Mutations in a nanobody designed against an antibiotic biosynthesis monooxygenase

The target was an antibiotic biosynthesis monooxygenase from Flavobacteriia.

Target sequence: MITRIVKLYFHPDKVQDFLDCFEDVKHKVNQFEGCRGMKLMRSETEVGLFFTYSQWDSESALENYRNSDTFKGLWSKIKPFFKEKSGAWTVADYYNGFNS

Starting nanobody (VHH) binder, numbered sequentially: EVQLVESGGGLVQAGGSLRLSCAASGFTISKYNTYWYRQAPGKEREWVAAIDYKGGIRYADSVKGRFTISRDNSKNTVYLQMNSLKPEDTAVYYCNVDDLREYEFGADYWGQGTQVTVSS

The predicted pose of the binder on its target:
């Protein structure tokens, strides 16, 4: 199991357009083969700054998603809305205090 | 070995036309989403047009009806036909492709750009 974190930073006037796109695809992402779930987080202080947090069965499952119509279609729509280049990281828990 | 080369820029009078080319080498451009951006002096880069891997096309409102994006897979090239040019279209135009390599997240590639200057 692997964790994927994506930073998305949109122009303030494009935030609603992004949220509309996200609503259209969020369930397709959650239900994608090998996805264990995804959540969208937004900054409480910086307008336009969002993160997605998702978990995948394997690197291969994540790569299948990234090559899919679901991802490529979403990305082609939202990339024009970015104020700054996105970032993405694949990570694993080093320590998980939520279950201690 | 992966390259995007923009060409076709130049000086043109308002109302004129130019066709920009984005020639790709080292990969198959039709497998990816391709974007045109432009940047005028002292301004932020702005998105102009996109053609996705399925051939879906979108335009910024400022260029709808005047610009046409297209792709020729036999030449591995994306074009931007710019008609009814206005002084406000003056900028360096950049071709951009997302995710050029399947295993590099967040990677994208920009060419050096081609200057378009529209005189009044």
């Amino acid at each position: 199991m692997i964790t994927r974190i994506v930073k998305l930073y949109f122009h303030p006037d494009k935030v609603q357009d992004f949220l509309d796109c996200f609503e259209d695809v969020k369930h397709k992402v959650n239900q994608f083969e090998g996805c264990r779930g995804m959540k969208l987080m937004r900054s409480e202080t910086e307008v336009g700054l969002f993160f997605t947090y998702s978990q995948w069965d394997s690197e291969s499952a994540l790569e299948n998603y990234r090559n899919s119509d679901t991802f490529k279609g979403l990305w082609s729509k939202i990339k024009p809305f970015f104020k700054e280049k996105s970032g993405a990281w694949t990570v694993a828990d080093y320590y998980n205090g939520f279950n201690s | 070995e992966v390259q995007l080369v923009e060409s076709g820029g130049g000086l043109v009078q308002a109302g004129g036309s130019l066709r920009l080319s984005c020639a790709a080498s080292g990969f198959t451009i039709s497998k990816y989403n391709t974007y045109w951006y432009r940047q005028a002096p002292g301004k932020e880069r702005e998105w102009v047009a996109a053609i996705d891997y399925k051939g879906g096309i979108r335009y910024a409102d400022s260029v709808k009806g005047r610009f046409t994006i297209s792709r020729d897979n036999s030449k591995n090239t994306v074009y931007l036909q710019m008609n009814s040019l206005k002084p406000e279209d003056t900028a360096v135009y950049y071709c951009n492709v997302d995710d050029l390599r399947e295993y590099e997240f967040g990677a994208d590639y920009w060419g050096q750009g081609t200057q378009v200057t529209v005189s009044s």

All structures and binding effects described here were computed rather than measured.

Round 1. Predicted engagement of the target by the p.Tyr53Phe variant intensified, and the mutation was kept. In the binder's CDR2, Phe53 still lay against target Asp69 and Lys72 but lacked tyrosine's hydrogen bond to Asp69. Elsewhere, binder Leu100 and Phe105 gained packing against target Phe71, and Leu100 also met target Lys72. This added burial may have outweighed the lost bond.

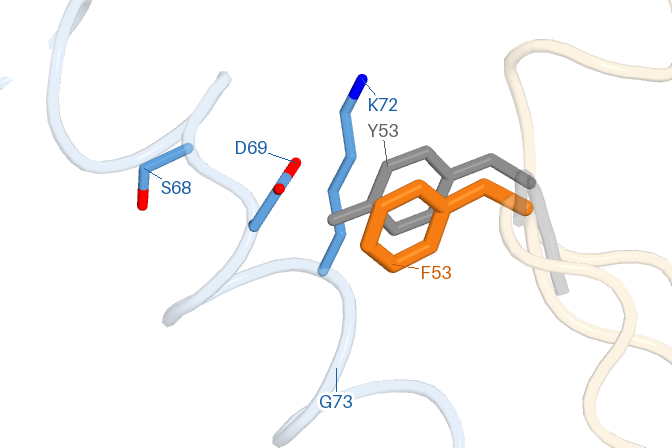
Close-up of p.Tyr53Phe, with the old side chain gray, the new one orange, and target residues including Asp69 and Lys72 blue. These views use one predicted model apiece and draw its polar contacts as dashes; the text counts only contacts that most of the models share.

Round 2. The p.Tyr35Asn/p.Asn96Val/p.Asp99Glu/p.Tyr103Lys mutant was expected to bind less avidly than the best design so far, and was dropped. The pose shifted, and binder Glu99 gained a salt bridge to target Arg66 and a hydrogen bond to target Trp75. However, binder position 35 gave up its packing, Val96 could not hydrogen-bond to target Lys79, and binder Leu100 lost its hold. These losses plausibly exceeded the gains.

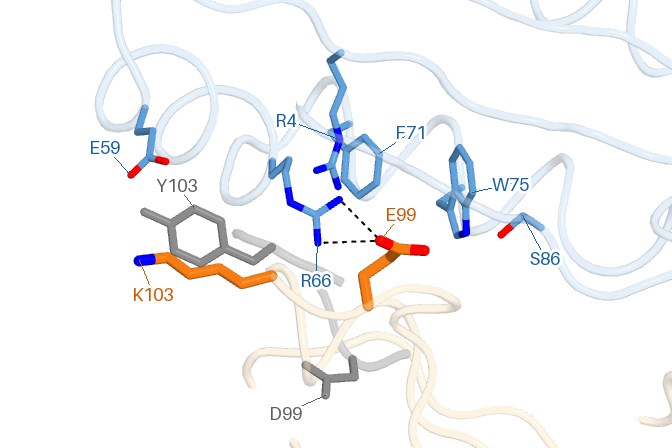
The p.Asp99Glu/p.Tyr103Lys sites with target Arg4, Glu59, Arg66, Phe71 and Trp75.

Round 3. Per the model, p.Leu100Phe probably boosted affinity, and it was carried forward. Both side chains at this CDR3 position rested on target Phe71 and Lys72, but phenylalanine also reached Trp75. A larger ring apparently suited this aromatic patch, despite the loss of backbone hydrogen bonds from binder position 100 to target Arg66 and from binder Lys31 to target Lys72.

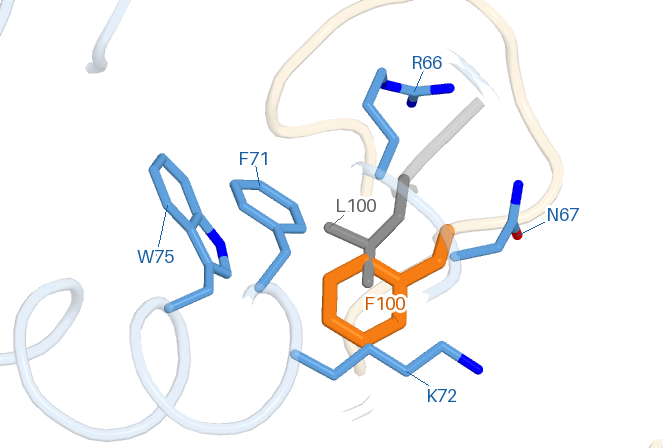
The p.Leu100Phe site with target Arg66, Phe71, Lys72 and Trp75.

Round 4. For p.Phe105Pro, the computed verdict was neutral, and the mutation was not adopted. In CDR3, Phe105 had covered target Val6, Phe71, Trp75 and Ser86 through Ala88, whereas proline met only Ala88 and Trp89. Binder Asp108 gained a salt bridge to target Lys85, while binder Arg58 lost a hydrogen bond to target Ser76. The new ion pair may have offset the losses.

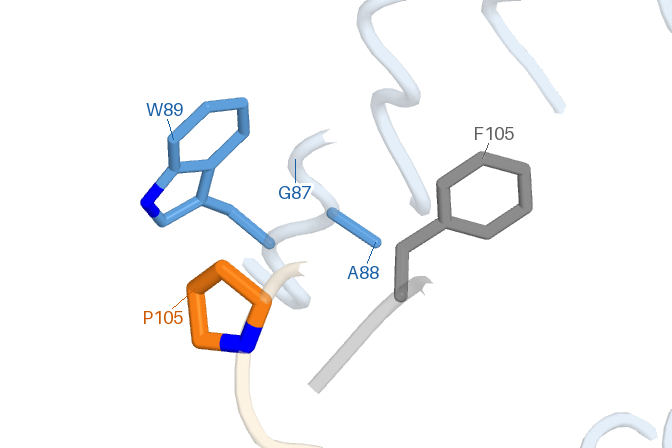
The p.Phe105Pro site with target Gly87, Ala88 and Trp89, the old binder superposed on the new pose.

Round 5. Checked in silico, p.Gly56Asp looked like an even trade and was left out. Neither residue at this CDR2 position touched the target consistently, which probably explained why the added charge mattered little.

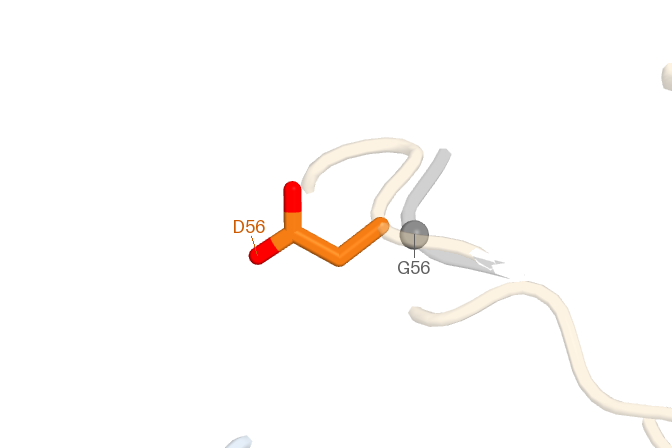
The p.Gly56Asp site, with no target residue near enough to draw.

Round 6. Predicted engagement by the p.Tyr35Asn/p.Asp98Asn/p.Phe105Leu/p.Asp108Gln variant waned sharply, and it was rejected. It could not be placed reliably on the target. The mutations removed two aromatic packing groups and neutralized both binder carboxylates that had paired with target Lys79. Losing that charge pairing was a plausible cause, although no mutation was isolated.

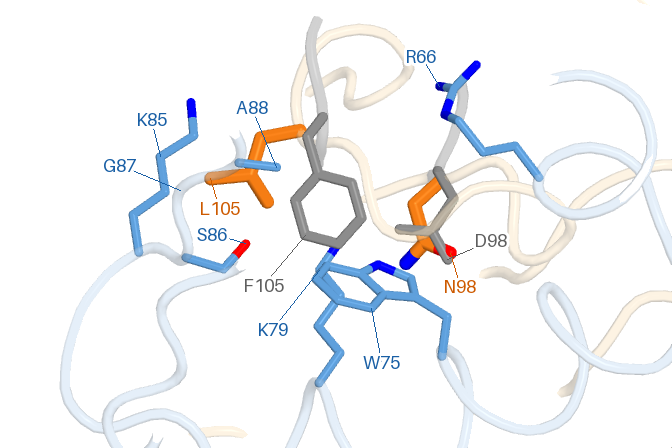
The p.Asp98Asn/p.Phe105Leu sites, overlaid on the earlier pose, with target Trp75, Lys79 and Lys85 through Ala88.

Round 7. The p.Tyr32Arg/p.Glu102Ser/p.Tyr103Lys/p.Phe105Pro mutant was expected to bind more avidly than the best design so far, and all four mutations were retained. In the binder, CDR1 position 32 still made no lasting contact, and CDR3 position 103 still only grazed the target. Binder Ser102 preserved a backbone hydrogen bond to target Arg66, while packing at binder position 105 shrank to target Gly87 and Ala88. These contacts did not explain the gain, and proline alone had been neutral in round 4.

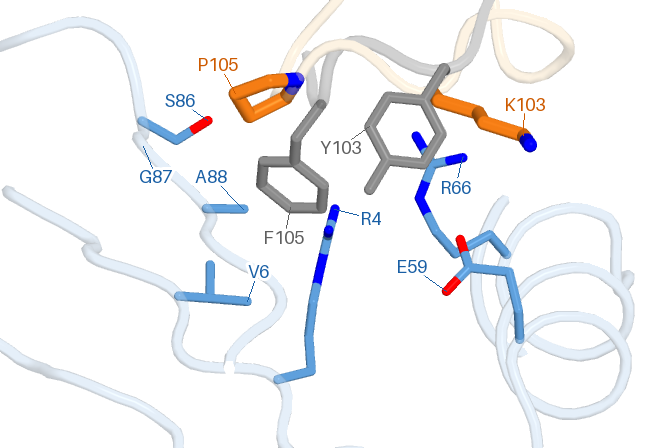
The p.Tyr103Lys/p.Phe105Pro sites with target Arg4, Glu59, Arg66, Gly87 and Ala88.

Round 8. Per the model, p.Arg101Asn probably did not alter affinity, and it was not kept. Arginine and asparagine alike only brushed target Asn67, suggesting that this CDR3 side chain contributed little.

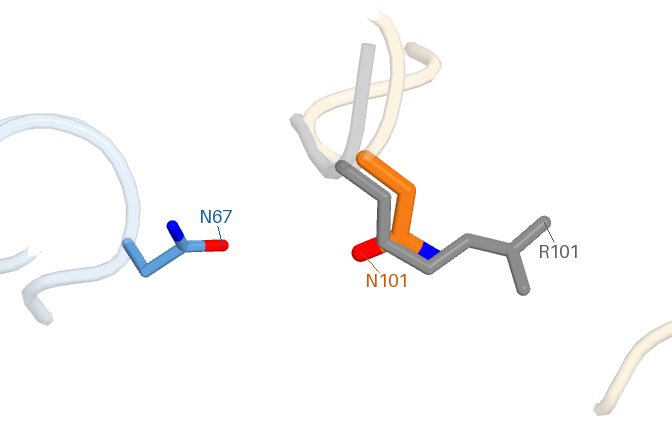
The p.Arg101Asn site with target Asn67.

Round 9. For p.Asp98Glu, the computed verdict was a loss, so aspartate stayed in CDR3. Glutamate maintained the salt bridge to target Lys79, packed against Lys79 and Trp75, and hydrogen-bonded to Trp75. The added contacts did not account for the decline, though the longer, more flexible side chain may have been costlier to hold in place.

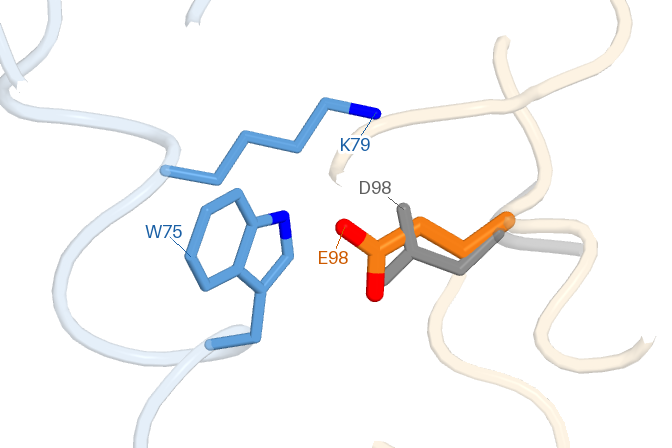
The p.Asp98Glu site with target Trp75 and Lys79.

Round 10. Checked in silico, p.Asn96Tyr looked like a major downgrade and was discarded. Tyrosine at this CDR3 position still hydrogen-bonded to target Lys79 and also leaned against it. However, binder Tyr35 lost its packing with target Pro80, as did binder Pro105 with target Gly87 and Ala88. The bulky ring seemed to pry other parts of the interface apart.

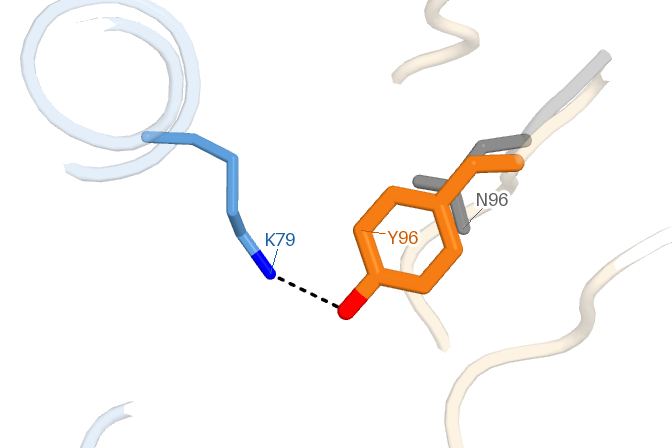
The p.Asn96Tyr site with target Lys79.

Round 11. Modelled engagement by the p.Phe53Ala/p.Arg58Trp/p.Asp98Arg/p.Phe100Asp variant fell steeply, and it was set aside. No dependable binding arrangement emerged. The binder had lost two packing rings and the arginine that bonded to target Ser76, and a positive charge had replaced an acidic partner of target Lys79. Any of these changes could have contributed.

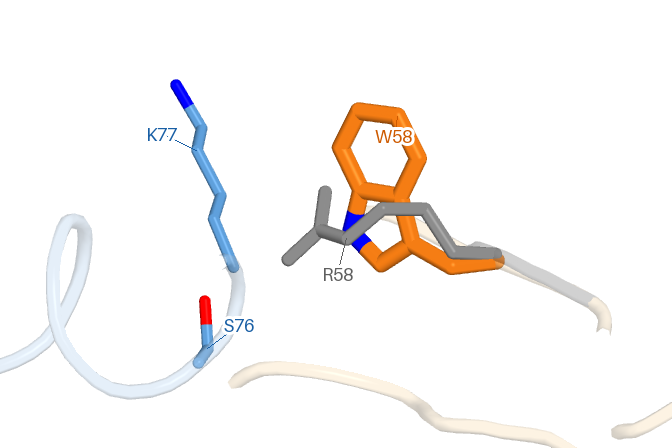
The p.Arg58Trp site, overlaid on the earlier pose, with target Ser76 and Lys77.

Round 12. The p.Asn33Asp/p.Tyr35Glu/p.Phe53His/p.Lys54Arg mutant was expected to bind far less avidly than the best design so far, and was rejected. Its position on the target was uncertain. Previously, binder Asn33 and Tyr35 had together contacted target Lys72, Ser76, Lys79 and Pro80, and binder Phe53 and Lys54 had met target Asp69, the lysine through a salt bridge. Two carboxylates may have been ill suited to close packing by CDR1, but their effects could not be separated from the CDR2 changes.

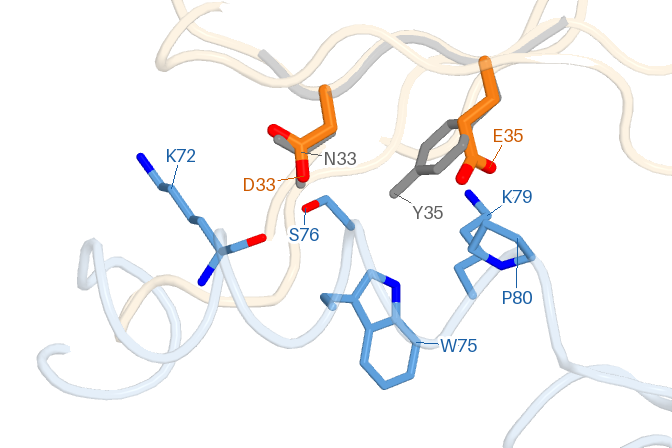
The p.Asn33Asp/p.Tyr35Glu sites, overlaid on the earlier pose, with target Lys72, Ser76, Lys79 and Pro80.

Round 13. Per the model, p.Arg58Pro probably lowered affinity, and arginine was retained. This CDR2 residue had hydrogen-bonded to both the backbone and side chain of target Ser76 and lain along Lys77. Proline, short and unable to donate hydrogen bonds, sustained none of these contacts, which likely explained the decline.

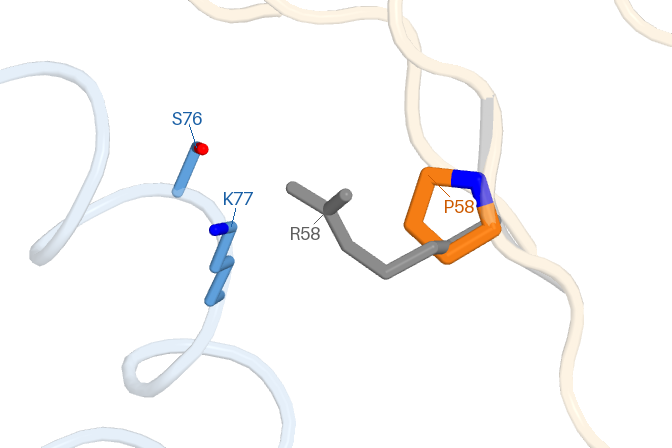
The p.Arg58Pro site with target Ser76 and Lys77.

Round 14. For p.Asp52Gly/p.Arg58Gln/p.Phe100Tyr/p.Gly106Pro, the computed verdict was a large loss, and none was kept. Binder Gln58 lacked arginine's bonds to target Ser76, while binder Tyr100 exchanged packing against target Trp75 for a backbone hydrogen bond to Arg66. Binder Pro106 settled against target Phe71 and Trp75, and binder Lys103 gained a backbone bond to target Arg4. The contacts lost at binder position 58 echoed round 13, but no single cause was established.

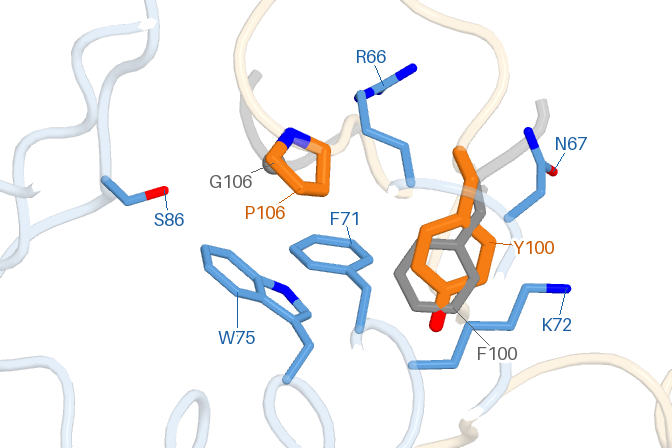
The p.Phe100Tyr/p.Gly106Pro sites with target Arg66, Phe71, Lys72 and Trp75.

Round 15. Predicted engagement by the p.Asn33Asp variant weakened greatly, and asparagine stayed. In CDR1, Asn33 had hydrogen-bonded to the backbone of target Lys72, whereas aspartate bonded to target Ser76. Binder Tyr35 lost its packing against that serine, although binder Asp98 gained some against target Lys79. An amide can donate a hydrogen bond to a backbone carbonyl and a carboxylate cannot, which may explain the cost of so small a change.

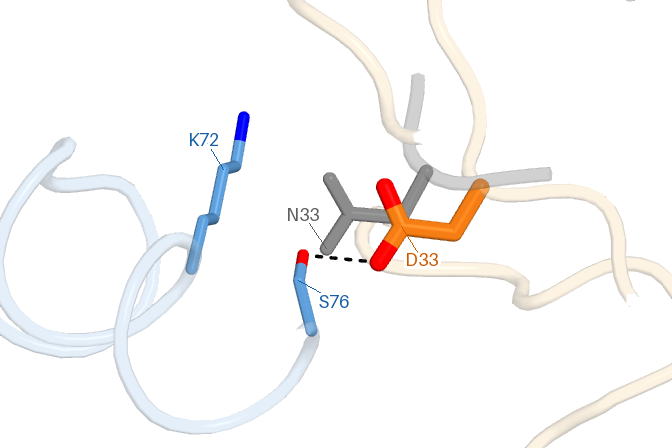
The p.Asn33Asp site with target Lys72 and Ser76.

Round 16. The p.Lys31Ser mutant was expected to bind much like the best design so far, and was not adopted. Either CDR1 residue merely skimmed target Lys72, consistent with a peripheral role.

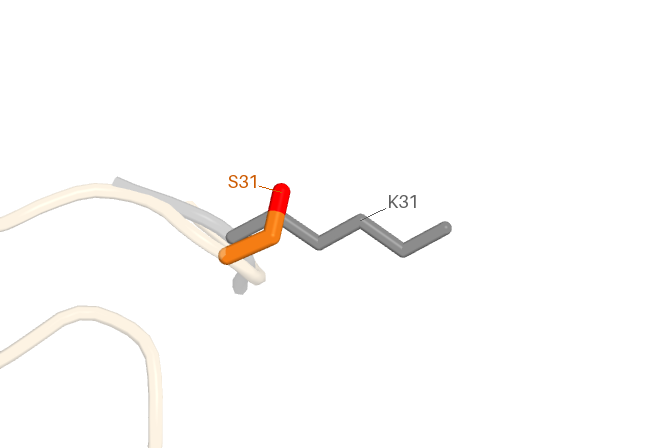
The p.Lys31Ser site, with no target residue near enough to draw.

Round 17. Per the model, p.Asp108Glu probably left affinity unchanged, and aspartate was retained. Both acids formed a salt bridge from CDR3 to target Lys79, so this position apparently tolerated extra length better than binder position 98.

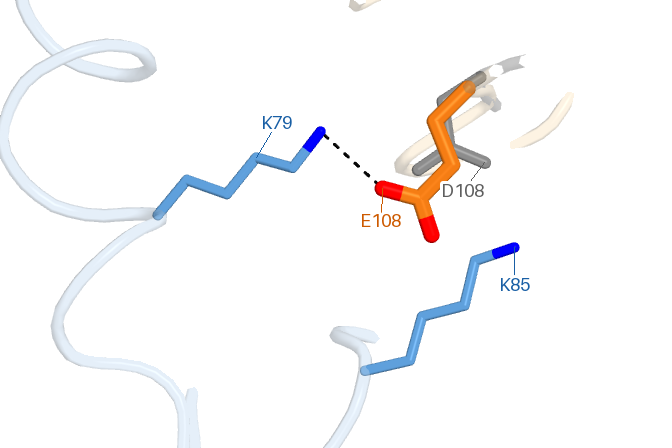
The p.Asp108Glu site with target Lys79 and Lys85.

The best design overall emerged from round 7 and carried p.Tyr32Arg/p.Tyr53Phe/p.Leu100Phe/p.Glu102Ser/p.Tyr103Lys/p.Phe105Pro. It was predicted to be far better than the starting nanobody, and its interface was modelled with confidence.

Final sequence: EVQLVESGGGLVQAGGSLRLSCAASGFTISKRNTYWYRQAPGKEREWVAAIDFKGGIRYADSVKGRFTISRDNSKNTVYLQMNSLKPEDTAVYYCNVDDFRSKEPGADYWGQGTQVTVSS

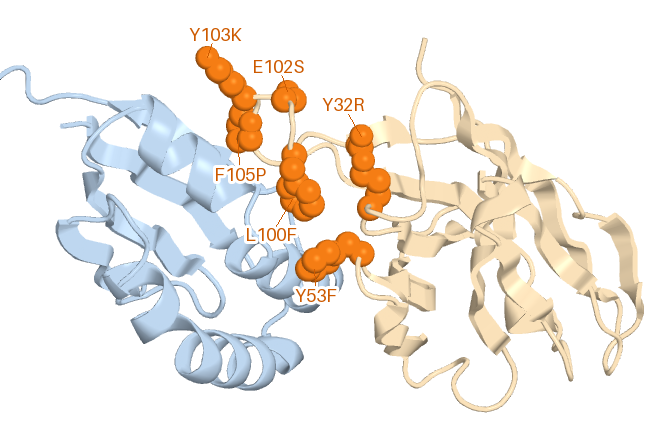
The final complex, with the target pale blue, the binder pale orange and side chains that differ from the start as orange spheres.

Overall, the predictions favored a binder combining aromatic packing with closely fitted polar contacts along the target's helical stretch from Asp69 to Pro80. Phenylalanine was preferred to tyrosine at binder position 53, against target Asp69 and Lys72, and to leucine at binder position 100, against target Phe71 and Trp75. Target Lys79 was best served by a small amide at binder position 96, aspartate at 98 and either acid at 108. The hydrogen-bond donors Asn33 and Arg58 of the binder were favored opposite the target's Lys72 backbone and Ser76, respectively. Binder Tyr35, Trp47 and Lys54 also supported the interface but were never mutated singly, while binder positions 31, 56, 101 and 105 tolerated the single changes tried. The predictions argued against a larger side chain at binder position 96 or 98, an acid at 33, proline at 58, and combinations that stripped away aromatic packing together with the acidic partners of target Lys79.